# Substitutions in an antibody Fv against a DUF2958 protein

The target is a bacterial DUF2958 domain-containing protein.

Target sequence: MMARYKERGYKMNLMTQELLAKFSKVGRQGNNPDPLVIAKFFNPCGRQTWLATEYDPQERMFFGYVSLFNTEHENEFGYFSLEDLLVLRIKPFGLAIERDLYFDPAPLSVVKKRETIY

Starting Fv, numbered sequentially along each chain: VH: QVHLVQSGSELKKPGASVKVSCKASGYTFNIPVIKWVRQAPGQGLEWMGWIDIEFRVTAYAQGFTGRFVFSLDTSVDTAFLEISSLKTEDTGIYYCATKVVEPDEEDPNVLRYSEVWGRGTLVTVSS VL: QSVLTQPPSASGTPGQSVNISCSGSSSNIGSNLVYWYQQLPGTAPKLLIYRNNKRASGVPDRFSGSKSDTSASLAISGLRSEDEADYYCATKDNSTNDWLFGGGTKLTVL

The two are predicted to dock like this:
């Protein structure tokens, strides 16, 4: 019963023990104007990108920089839950949101240049 | 639907132990984190901590880092709160809660949130 | 010593509106999402508002939440006798990494 969440066909784990530990070690970054980006989640068939800087394990809530259409005006910091990412299905093939397995954590300014995110 | 069924009232003496159960039954979407909340008689709500079923991680609020232990028996979908060396100030109602999500009826990529709470377990510690 | 301060009581008459305040600091309300709970007499708490201003499933639209700087507010319009309950705000505090509840507000509908 409590394991039904995992049975919804998510092959890629968006959260792992290692990633949980990284978020816990870094903690809150609200006083840092150029926070460390710890994880990248993305639409494999589009430009939607979520750059996570913080995670609350009780609420399963990320905080980070969200780029849905990659325009300076639209791109902004915001909250997004792990469940929000897990439920998304990308038309037309129903692909899931993925975690960049080779993501190298860096300050947001560095990640923006590296990923061409405004 | 998810329901959290908690064990019945307990009457204990100081120094004893108690183990409160919180059994999940039914299912739609539930988030694999169980929160525990205490309410002393006539008082407000007090966050105690949480246990993550998926990663088997616990966290305790600063006032609950000693005598309070969260645990799981996933074979029967049950979370437990054990309190050792009971004190009279431990008297209160102990709630378990979990967050539940469901897809929005009009847009299945949008989630609507709620919480499911147990009815609470009254623990009375009296000499 | 992180504290979320609520007035201990509030009152209104049927059909009117009431606001219940929750005062905190930059380390809690100012930096984190706010939740609101209703507790009817003799019952478990019920989530009303999550993520500052979103209504939980089954919560009527006469309940609304807002926050500004380090304060949050629960507004209840069209008061009904069944709204008589205790109301709690809640949020995370960055200094302790613990969740906090406000002290609660007892709402009386006269």
């Amino acid at each position: 019963m409590m394991a039904r969440y995992k049975e919804r066909g998510y092959k890629m784990n968006l959260m792992t023990q290692e990633l949980l530990a990284k978020f816990s070690k870094v903690g809150r970054q609200g006083n840092n104007p150029d926070p460390l980006v710890i994880a990248k989640f993305f639409n494999p068939c589009g430009r939607q990108t979520w750059l996570a800087t913080e995670y609350d394990p009780q609420e399963r809530m990320f905080f980070g920089y969200v780029s849905l259409f990659n325009t300076e005006h639209e791109n902004e910091f915001g909250y997004f839950s792990l469940e929000d990412l897990l439920v998304l299905r990308i038309k037309p093939f129903g692909l899931a949101i993925e975690r960049d397995l080779y993501f190298d954590p860096a300050p947001l300014s560095v990640v923006k240049k590296r990923e061409t995110i405004y | 639907q998810v329901h959290l069924v908690q064990s019945g009232s307990e009457l204990k003496k100081p120094g004893a132990s108690v183990k409160v159960s919180c059994k999940a039954s039914g299912y739609t979407f539930n988030i694999p984190v169980i929160k525990w909340v205490r309410q002393a008689p006539g008082q407000g709500l007090e966050w105690m901590g949480w246990i993550d079923i998926e990663f088997r991680v616990t966290a305790y609020a600063q006032g609950f880092t000693g005598r309070f232990v969260f645990s799981l028996d996933t074979s029967v979908d049950t979370a437990f709160l054990e309190i050792s060396s009971l004190k009279t100030e431990d008297t209160g109602i102990y709630y378990c809660a979990t967050k539940v999500v469901e897809p929005d009826e009009e847009d299945p990529n949008v989630l609507r949130y709620s919480e499911v709470w147990g009815r609470g377990t009254l623990v009375t510690v009296s000499s | 010593q992180s504290v979320l301060t609520q007035p201990p009581s509030a009152s209104g008459t049927p059909g009117q509106s009431v606001n219940i305040s929750c005062s905190g600091s930059s380390s809690n309300i100012g930096s984190n999402l706010v939740y609101w709970y209703q507790q009817l007499p003799g019952t478990a708490p019920k989530l009303l508002i999550y993520r500052n201003n979103k209504r939980a499933s089954g919560v009527p639209d006469r309940f609304s939440g807002s926050k500004s700087d380090t304060s949050a507010s629960l507004a209840i319009s069209g008061l009904r006798s069944e709204d008589e309950a205790d109301y709690y705000c809640a949020t995370k505090d960055n200094s302790t990494n613990d969740w906090l509840f406000g002290g609660g507000t007892k709402l009386t509908v006269l």

No experiment stands behind these structures or binding outcomes; all are predictions.

## Heavy-chain G26H, Y27H and N109G with light-chain L33M

Let's talk about this mutant: it is predicted to hurt binding. In CDR-H1, Tyr27 rests against target Met1 and Gly26 grazes it, whereas neither histidine keeps a steady contact. Heavy-chain position 109 is disengaged before and after, and light-chain Met33 meets target Tyr79 as leucine does. The lost aromatic packing may be the cost, though nothing isolates it. The starting Fv remains the working design.

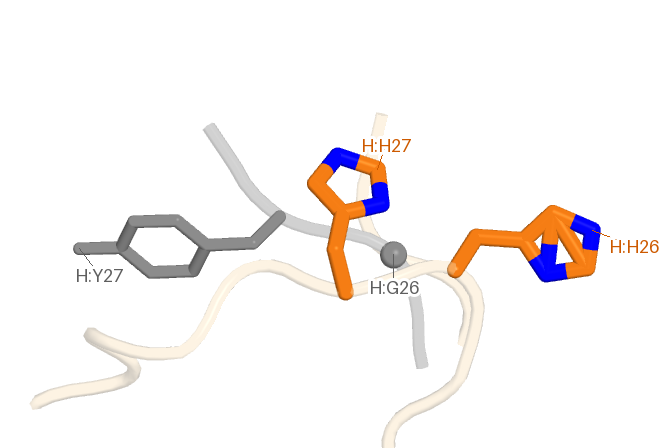
Heavy-chain Y27H and G26H, with no target residue near enough to draw; close-ups show old side chains in gray, new ones in orange and target residues in blue. Each close-up shows one of several predicted models, with close polar atoms joined by dashes; the text counts only contacts that most of the models share.

## Heavy-chain F55L with light-chain W99F

The predicted effect of this pair on binding is neutral. In CDR-H2, Phe55 covers target Met15, Thr16, Gln17 and Leu20. The smaller leucine gives up Met15 and Leu20, but its backbone hydrogen-bonds to Gln17, and heavy-chain Val57 now reaches Gln17 and Leu20. In CDR-L3, Phe99 still lies against target Gln58 and Glu59 but cannot make tryptophan's hydrogen bond to Gln58. Gains and losses may cancel, and neither substitution is kept.

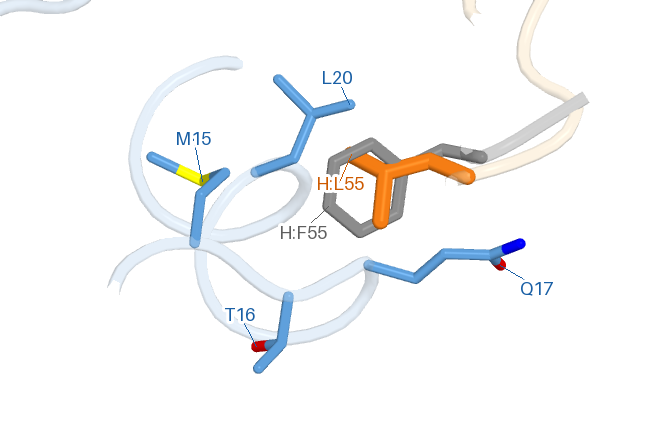
Heavy-chain F55L beside target Met15, Thr16, Gln17 and Leu20.

## Heavy-chain I31W, V33Q, W50L and Y113E

The modelled interface after these substitutions is plausibly far less stable. Trp31 adds target Glu59 to the contacts of isoleucine, but Gln33 trades valine's packing on target Gln58 and Arg60 for a hydrogen bond to the Pro57 backbone. Leu50 loses tryptophan's contact with Pro57, and Glu113 loses tyrosine's hydrogen bond to target Ser81. Thinner packing around Pro57 and Gln58, and an added acid near an acidic surface, could both contribute. The mutant is discarded.

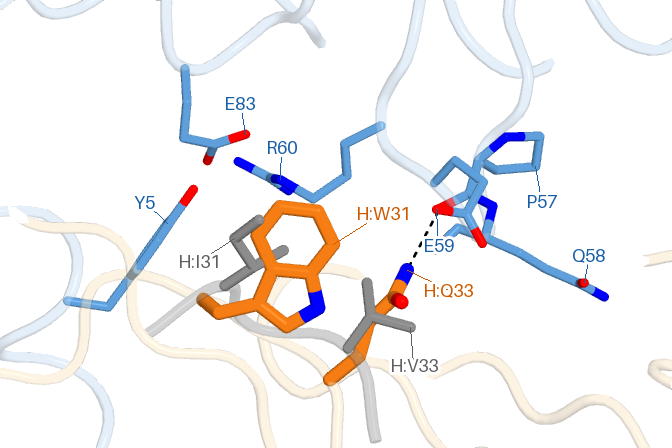
Heavy-chain I31W and V33Q with target Tyr5, Pro57, Gln58, Glu59, Arg60 and Glu83.

## Heavy-chain E54D

If we introduce E54D, we see looser predicted binding. Glu54 in CDR-H2 only brushes target Lys6 and Arg60. The shorter aspartate forms salt bridges with Lys11 and Arg60 and touches Met12. These contacts look favorable and do not explain the result, a reminder that a new salt bridge is no guarantee of improvement. Glu54 stays.

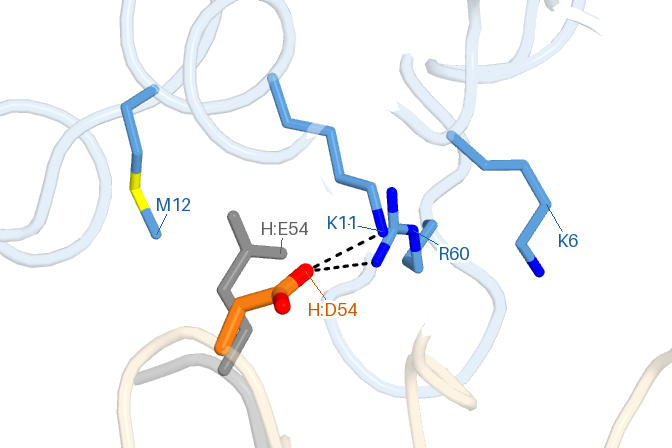
Heavy-chain E54D with target Lys6, Lys11, Met12 and Arg60.

## Light-chain W99Y

Let's talk about W99Y, which is predicted to help binding. Tyrosine preserves the aromatic packing on target Gln58 and Glu59, but replaces the hydrogen bond to Gln58 with one to Asp56, which it also lies against. Light-chain Lys92 gains a salt bridge to the same aspartate. A hydroxyl at the tip of a ring is a good donor for a carboxylate, which probably explains the gain. This mutant becomes the working design.

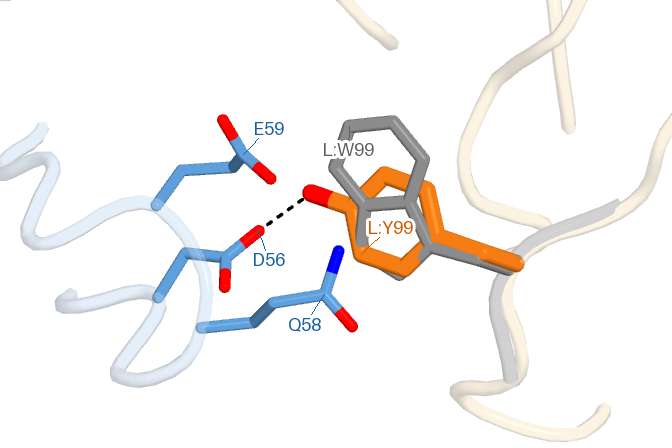
Light-chain W99Y with target Asp56, Gln58 and Glu59.

## Heavy-chain Y113W with light-chain K92R

The computed effect of this pair on binding is favorable. In CDR-H3, Trp113 exchanges tyrosine's hydrogen bond to target Ser81 for packing on Met61, a natural partner for a broad ring. In CDR-L3, Arg92 lies against target Asp56 without lysine's salt bridge and remains near the like-charged Arg28. Heavy-chain Lys99 also shifts its salt bridge from target Glu59 to Glu83, while heavy-chain Lys35 pairs with Glu59. The credit cannot be divided, and both substitutions enter the working design.

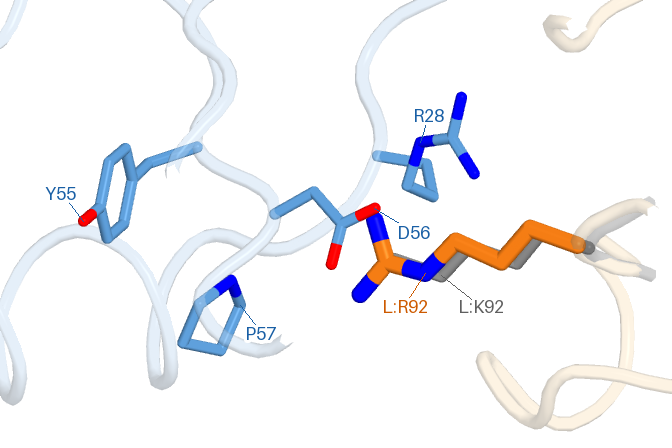
Light-chain K92R with target Arg28, Tyr55, Asp56 and Pro57.

## Heavy-chain F29S, K99M and L111P with light-chain R92K

After these substitutions, the modelled interface is plausibly much less stable. Met99 in CDR-H3 touches target Glu59 and Arg60, but loses lysine's salt bridge to Glu83 and its hydrogen bond to the Glu59 backbone. Ser29 drops a marginal contact with target Tyr5, Pro111 still meets Val87, and light-chain Lys92 leaves Asp56. Removing a positive charge from between the target's glutamates is a likely cause, although proline may also strain the loop. None is kept.

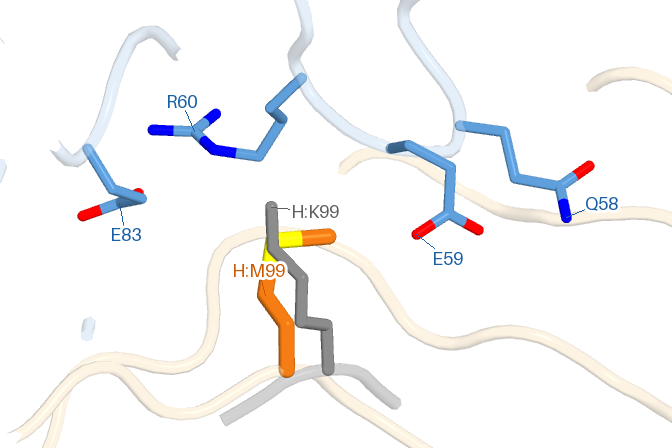
Heavy-chain K99M with target Gln58, Glu59, Arg60 and Glu83.

## Heavy-chain I31L

If we introduce I31L, we see essentially steady predicted binding. In the working design, Ile31 of CDR-H1 only skims target Met2, and leucine has no lasting contact. Exchanging similar hydrophobic side chains at the rim presumably matters little. Ile31 stays.

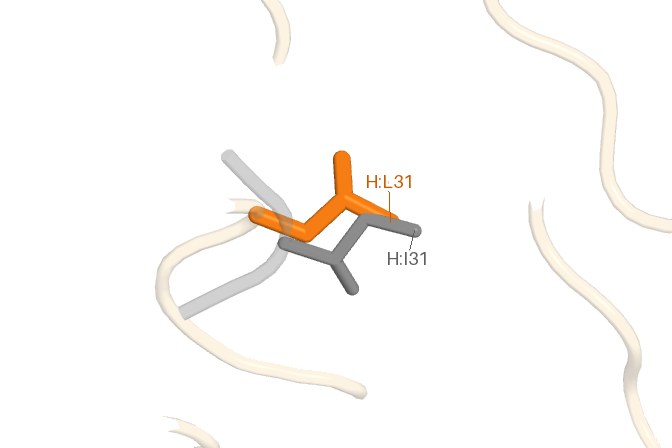
Heavy-chain I31L, with no target residue close enough to draw.

## Light-chain R92K and Y99F

Let's talk about this pair: it is predicted to hurt binding severely. Without the hydroxyl, Phe99 loses the hydrogen bond to target Asp56, along with the packing on Asp56 and Glu59, and retains only Gln58. Lys92 forms a salt bridge to Asp56, which apparently does not compensate. This fits an important role for light-chain Tyr99, although the substitutions are tested together. The working design is unchanged.

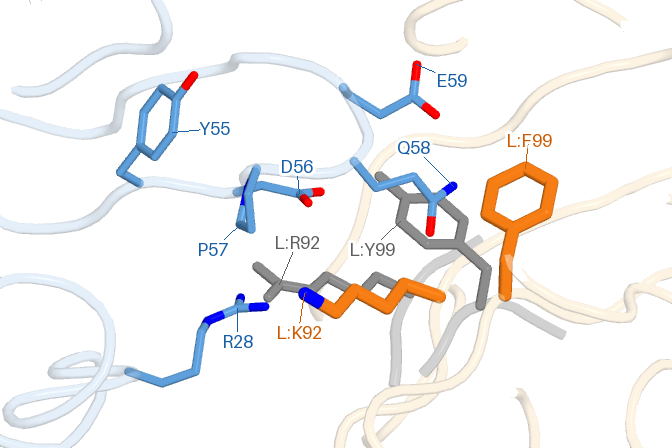
Light-chain R92K and Y99F with target Arg28, Tyr55, Asp56, Pro57, Gln58 and Glu59.

## Heavy-chain F55L with light-chain R92K

The effect of this combination on predicted binding is roughly neutral. Leu55 touches target Met15 and Thr16 and hydrogen-bonds through its backbone to Gln17, while heavy-chain Val57 again covers Gln17 and Leu20. Lys92 hardly reaches target Asp56. Since R92K is tolerated here, the large losses in the earlier mutants carrying it probably owe more to their other substitutions. Neither change is adopted.

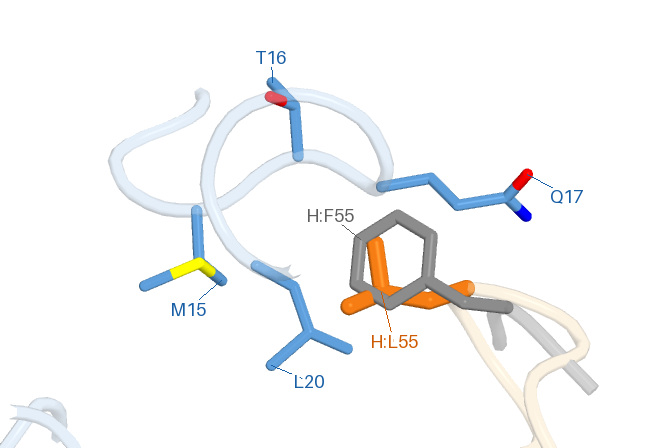
Heavy-chain F55L against target Met15, Thr16, Gln17 and Leu20.

## Heavy-chain W113Y with light-chain Y99W

With these starting residues restored, the modelled interface is plausibly less stable. Tyr113 recovers its hydrogen bond to target Ser81 but leaves Met61. Trp99 still rests on target Gln58 and Glu59 but makes no contact with Asp56. This agrees with the earlier preference for tyrosine at light-chain position 99, while leaving the share of position 113 unresolved. The reversions are rejected.

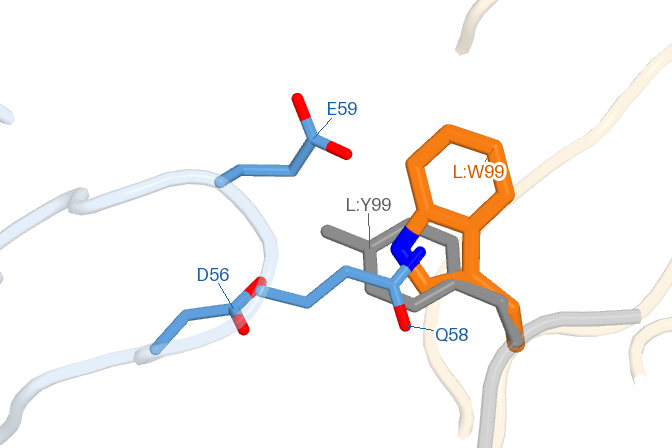
Light-chain Y99W with target Asp56, Gln58 and Glu59.

## Heavy-chain E54D, K99R, P103R and L111V

If we introduce these substitutions, we see tighter predicted binding. In CDR-H3, Arg99 keeps lysine's contacts and now forms salt bridges with both target Glu59 and Glu83, as its broad guanidinium group allows, despite the nearby Arg60. Where Pro103 has no steady contact, Arg103 lies on target Val87 and hydrogen-bonds to its backbone, though close to Arg89. Val111 adds Glu83 to its Val87 contact, and heavy-chain Asn109 now reaches target Leu88 and the Arg89 backbone.

Asp54 exchanges glutamate's salt bridge to target Lys6 for bridges to Arg8 and Lys11, and touches Met12. Because E54D alone is unfavorable in the starting Fv, it either depends on context or is carried by the CDR-H3 changes. All four enter the working design.

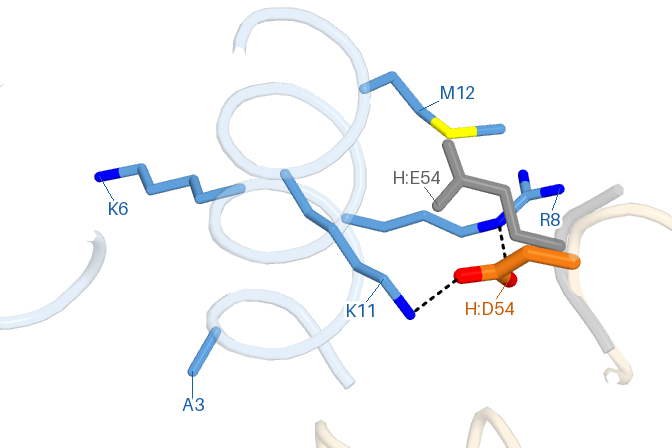
Heavy-chain E54D with target Ala3, Lys6, Arg8, Lys11 and Met12.

## Heavy-chain W50F and F55I with light-chain R51H and R92E

Let's talk about this mutant, which is predicted to hurt binding greatly. In CDR-L2, His51 keeps target Met61 but loses arginine's salt bridge to Asp84 and hydrogen bond to the Tyr79 backbone. Glu92 pairs with target Arg28 but puts a negative charge beside Asp56. Phe50 retains target Pro57 and Gln58, while Ile55 loses Met12.

The pose shifts, and heavy-chain Asp54 leaves target Arg8 and Lys11 for Arg60. Losing positive charge opposite the target's aspartates may be responsible, but no substitution can be singled out. The mutant is discarded.

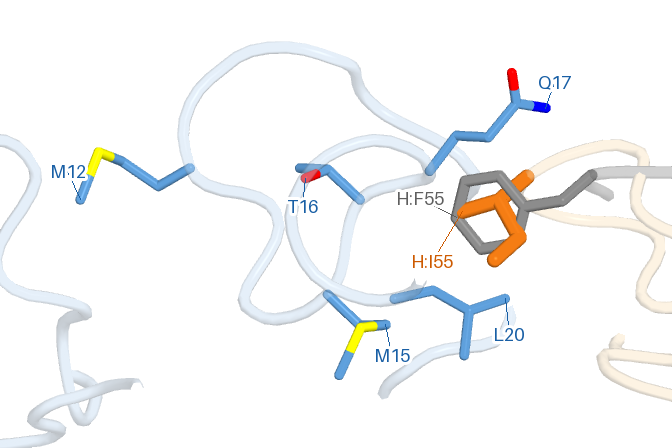
Heavy-chain F55I with target Met12, Met15, Thr16, Gln17 and Leu20.

## Light-chain N94Y

The predicted effect of N94Y on binding is neutral. Asn94 in CDR-L3 hydrogen-bonds to target Arg28. Tyrosine instead lies along Arg28 and Gly30 and hydrogen-bonds to the backbone of Gly30 and Asn31, while light-chain Asn97 takes over the bond to Arg28. The added contacts bring no clear gain, perhaps because this target loop is exposed to water. Asn94 stays.

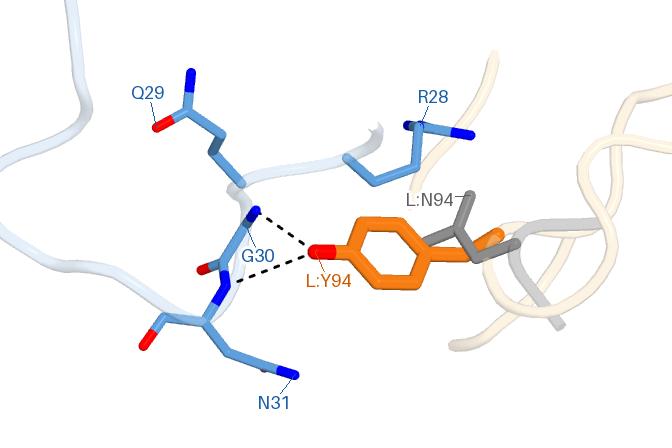
Light-chain N94Y with target Arg28, Gln29, Gly30 and Asn31.

## The final design

The best design carries heavy-chain E54D, K99R, P103R, L111V and Y113W with light-chain K92R and W99Y. It is predicted to bind far better than the starting Fv, and its interface is modelled with confidence.

Final sequence: VH: QVHLVQSGSELKKPGASVKVSCKASGYTFNIPVIKWVRQAPGQGLEWMGWIDIDFRVTAYAQGFTGRFVFSLDTSVDTAFLEISSLKTEDTGIYYCATRVVERDEEDPNVVRWSEVWGRGTLVTVSS VL: QSVLTQPPSASGTPGQSVNISCSGSSSNIGSNLVYWYQQLPGTAPKLLIYRNNKRASGVPDRFSGSKSDTSASLAISGLRSEDEADYYCATRDNSTNDYLFGGGTKLTVL

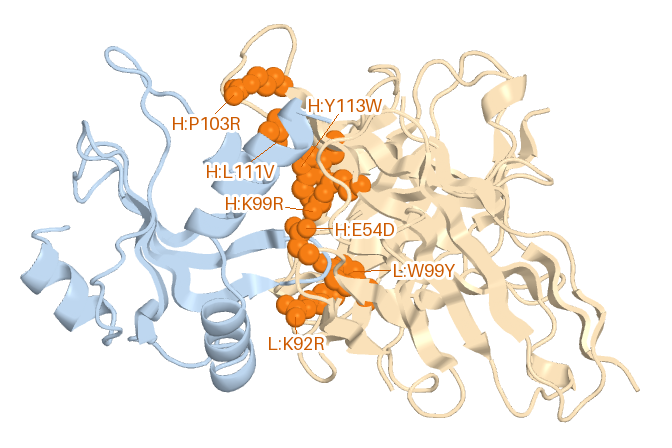
The whole final complex, with the target pale blue, the binder pale orange and side chains that differ from the start as orange spheres.

## What this target wants from a binder

The predictions favor close coverage of the target from Asp56 to Met61. The clearest preference is tyrosine at light-chain position 99, supplying a hydroxyl for Asp56 and a ring for Gln58 and Glu59. Heavy-chain Trp50 covers Pro57 and Gln58, and heavy-chain Trp113 covers Met61.

They also favor positive side chains opposite the target's acids: heavy-chain Arg99 between Glu59 and Glu83, heavy-chain Lys35 at Glu59, light-chain Arg51 at Asp84, and arginine or lysine at light-chain position 92 near Asp56. Heavy-chain Arg103 and Val111 extend the interface over target Val87, and heavy-chain position 55 suits phenylalanine or leucine against target Met15 to Leu20. Most of this evidence comes from combined substitutions.

The changes to avoid are those seen in mutants with weaker predicted binding: replacing light-chain Tyr99, removing positive charge or adding acids opposite the acidic patches, and thinning the packing around target Pro57 and Gln58. Substitutions at heavy-chain position 31 or light-chain position 94 offer no predicted gain in the forms tried, and heavy-chain Asp54 is supported only alongside the CDR-H3 changes.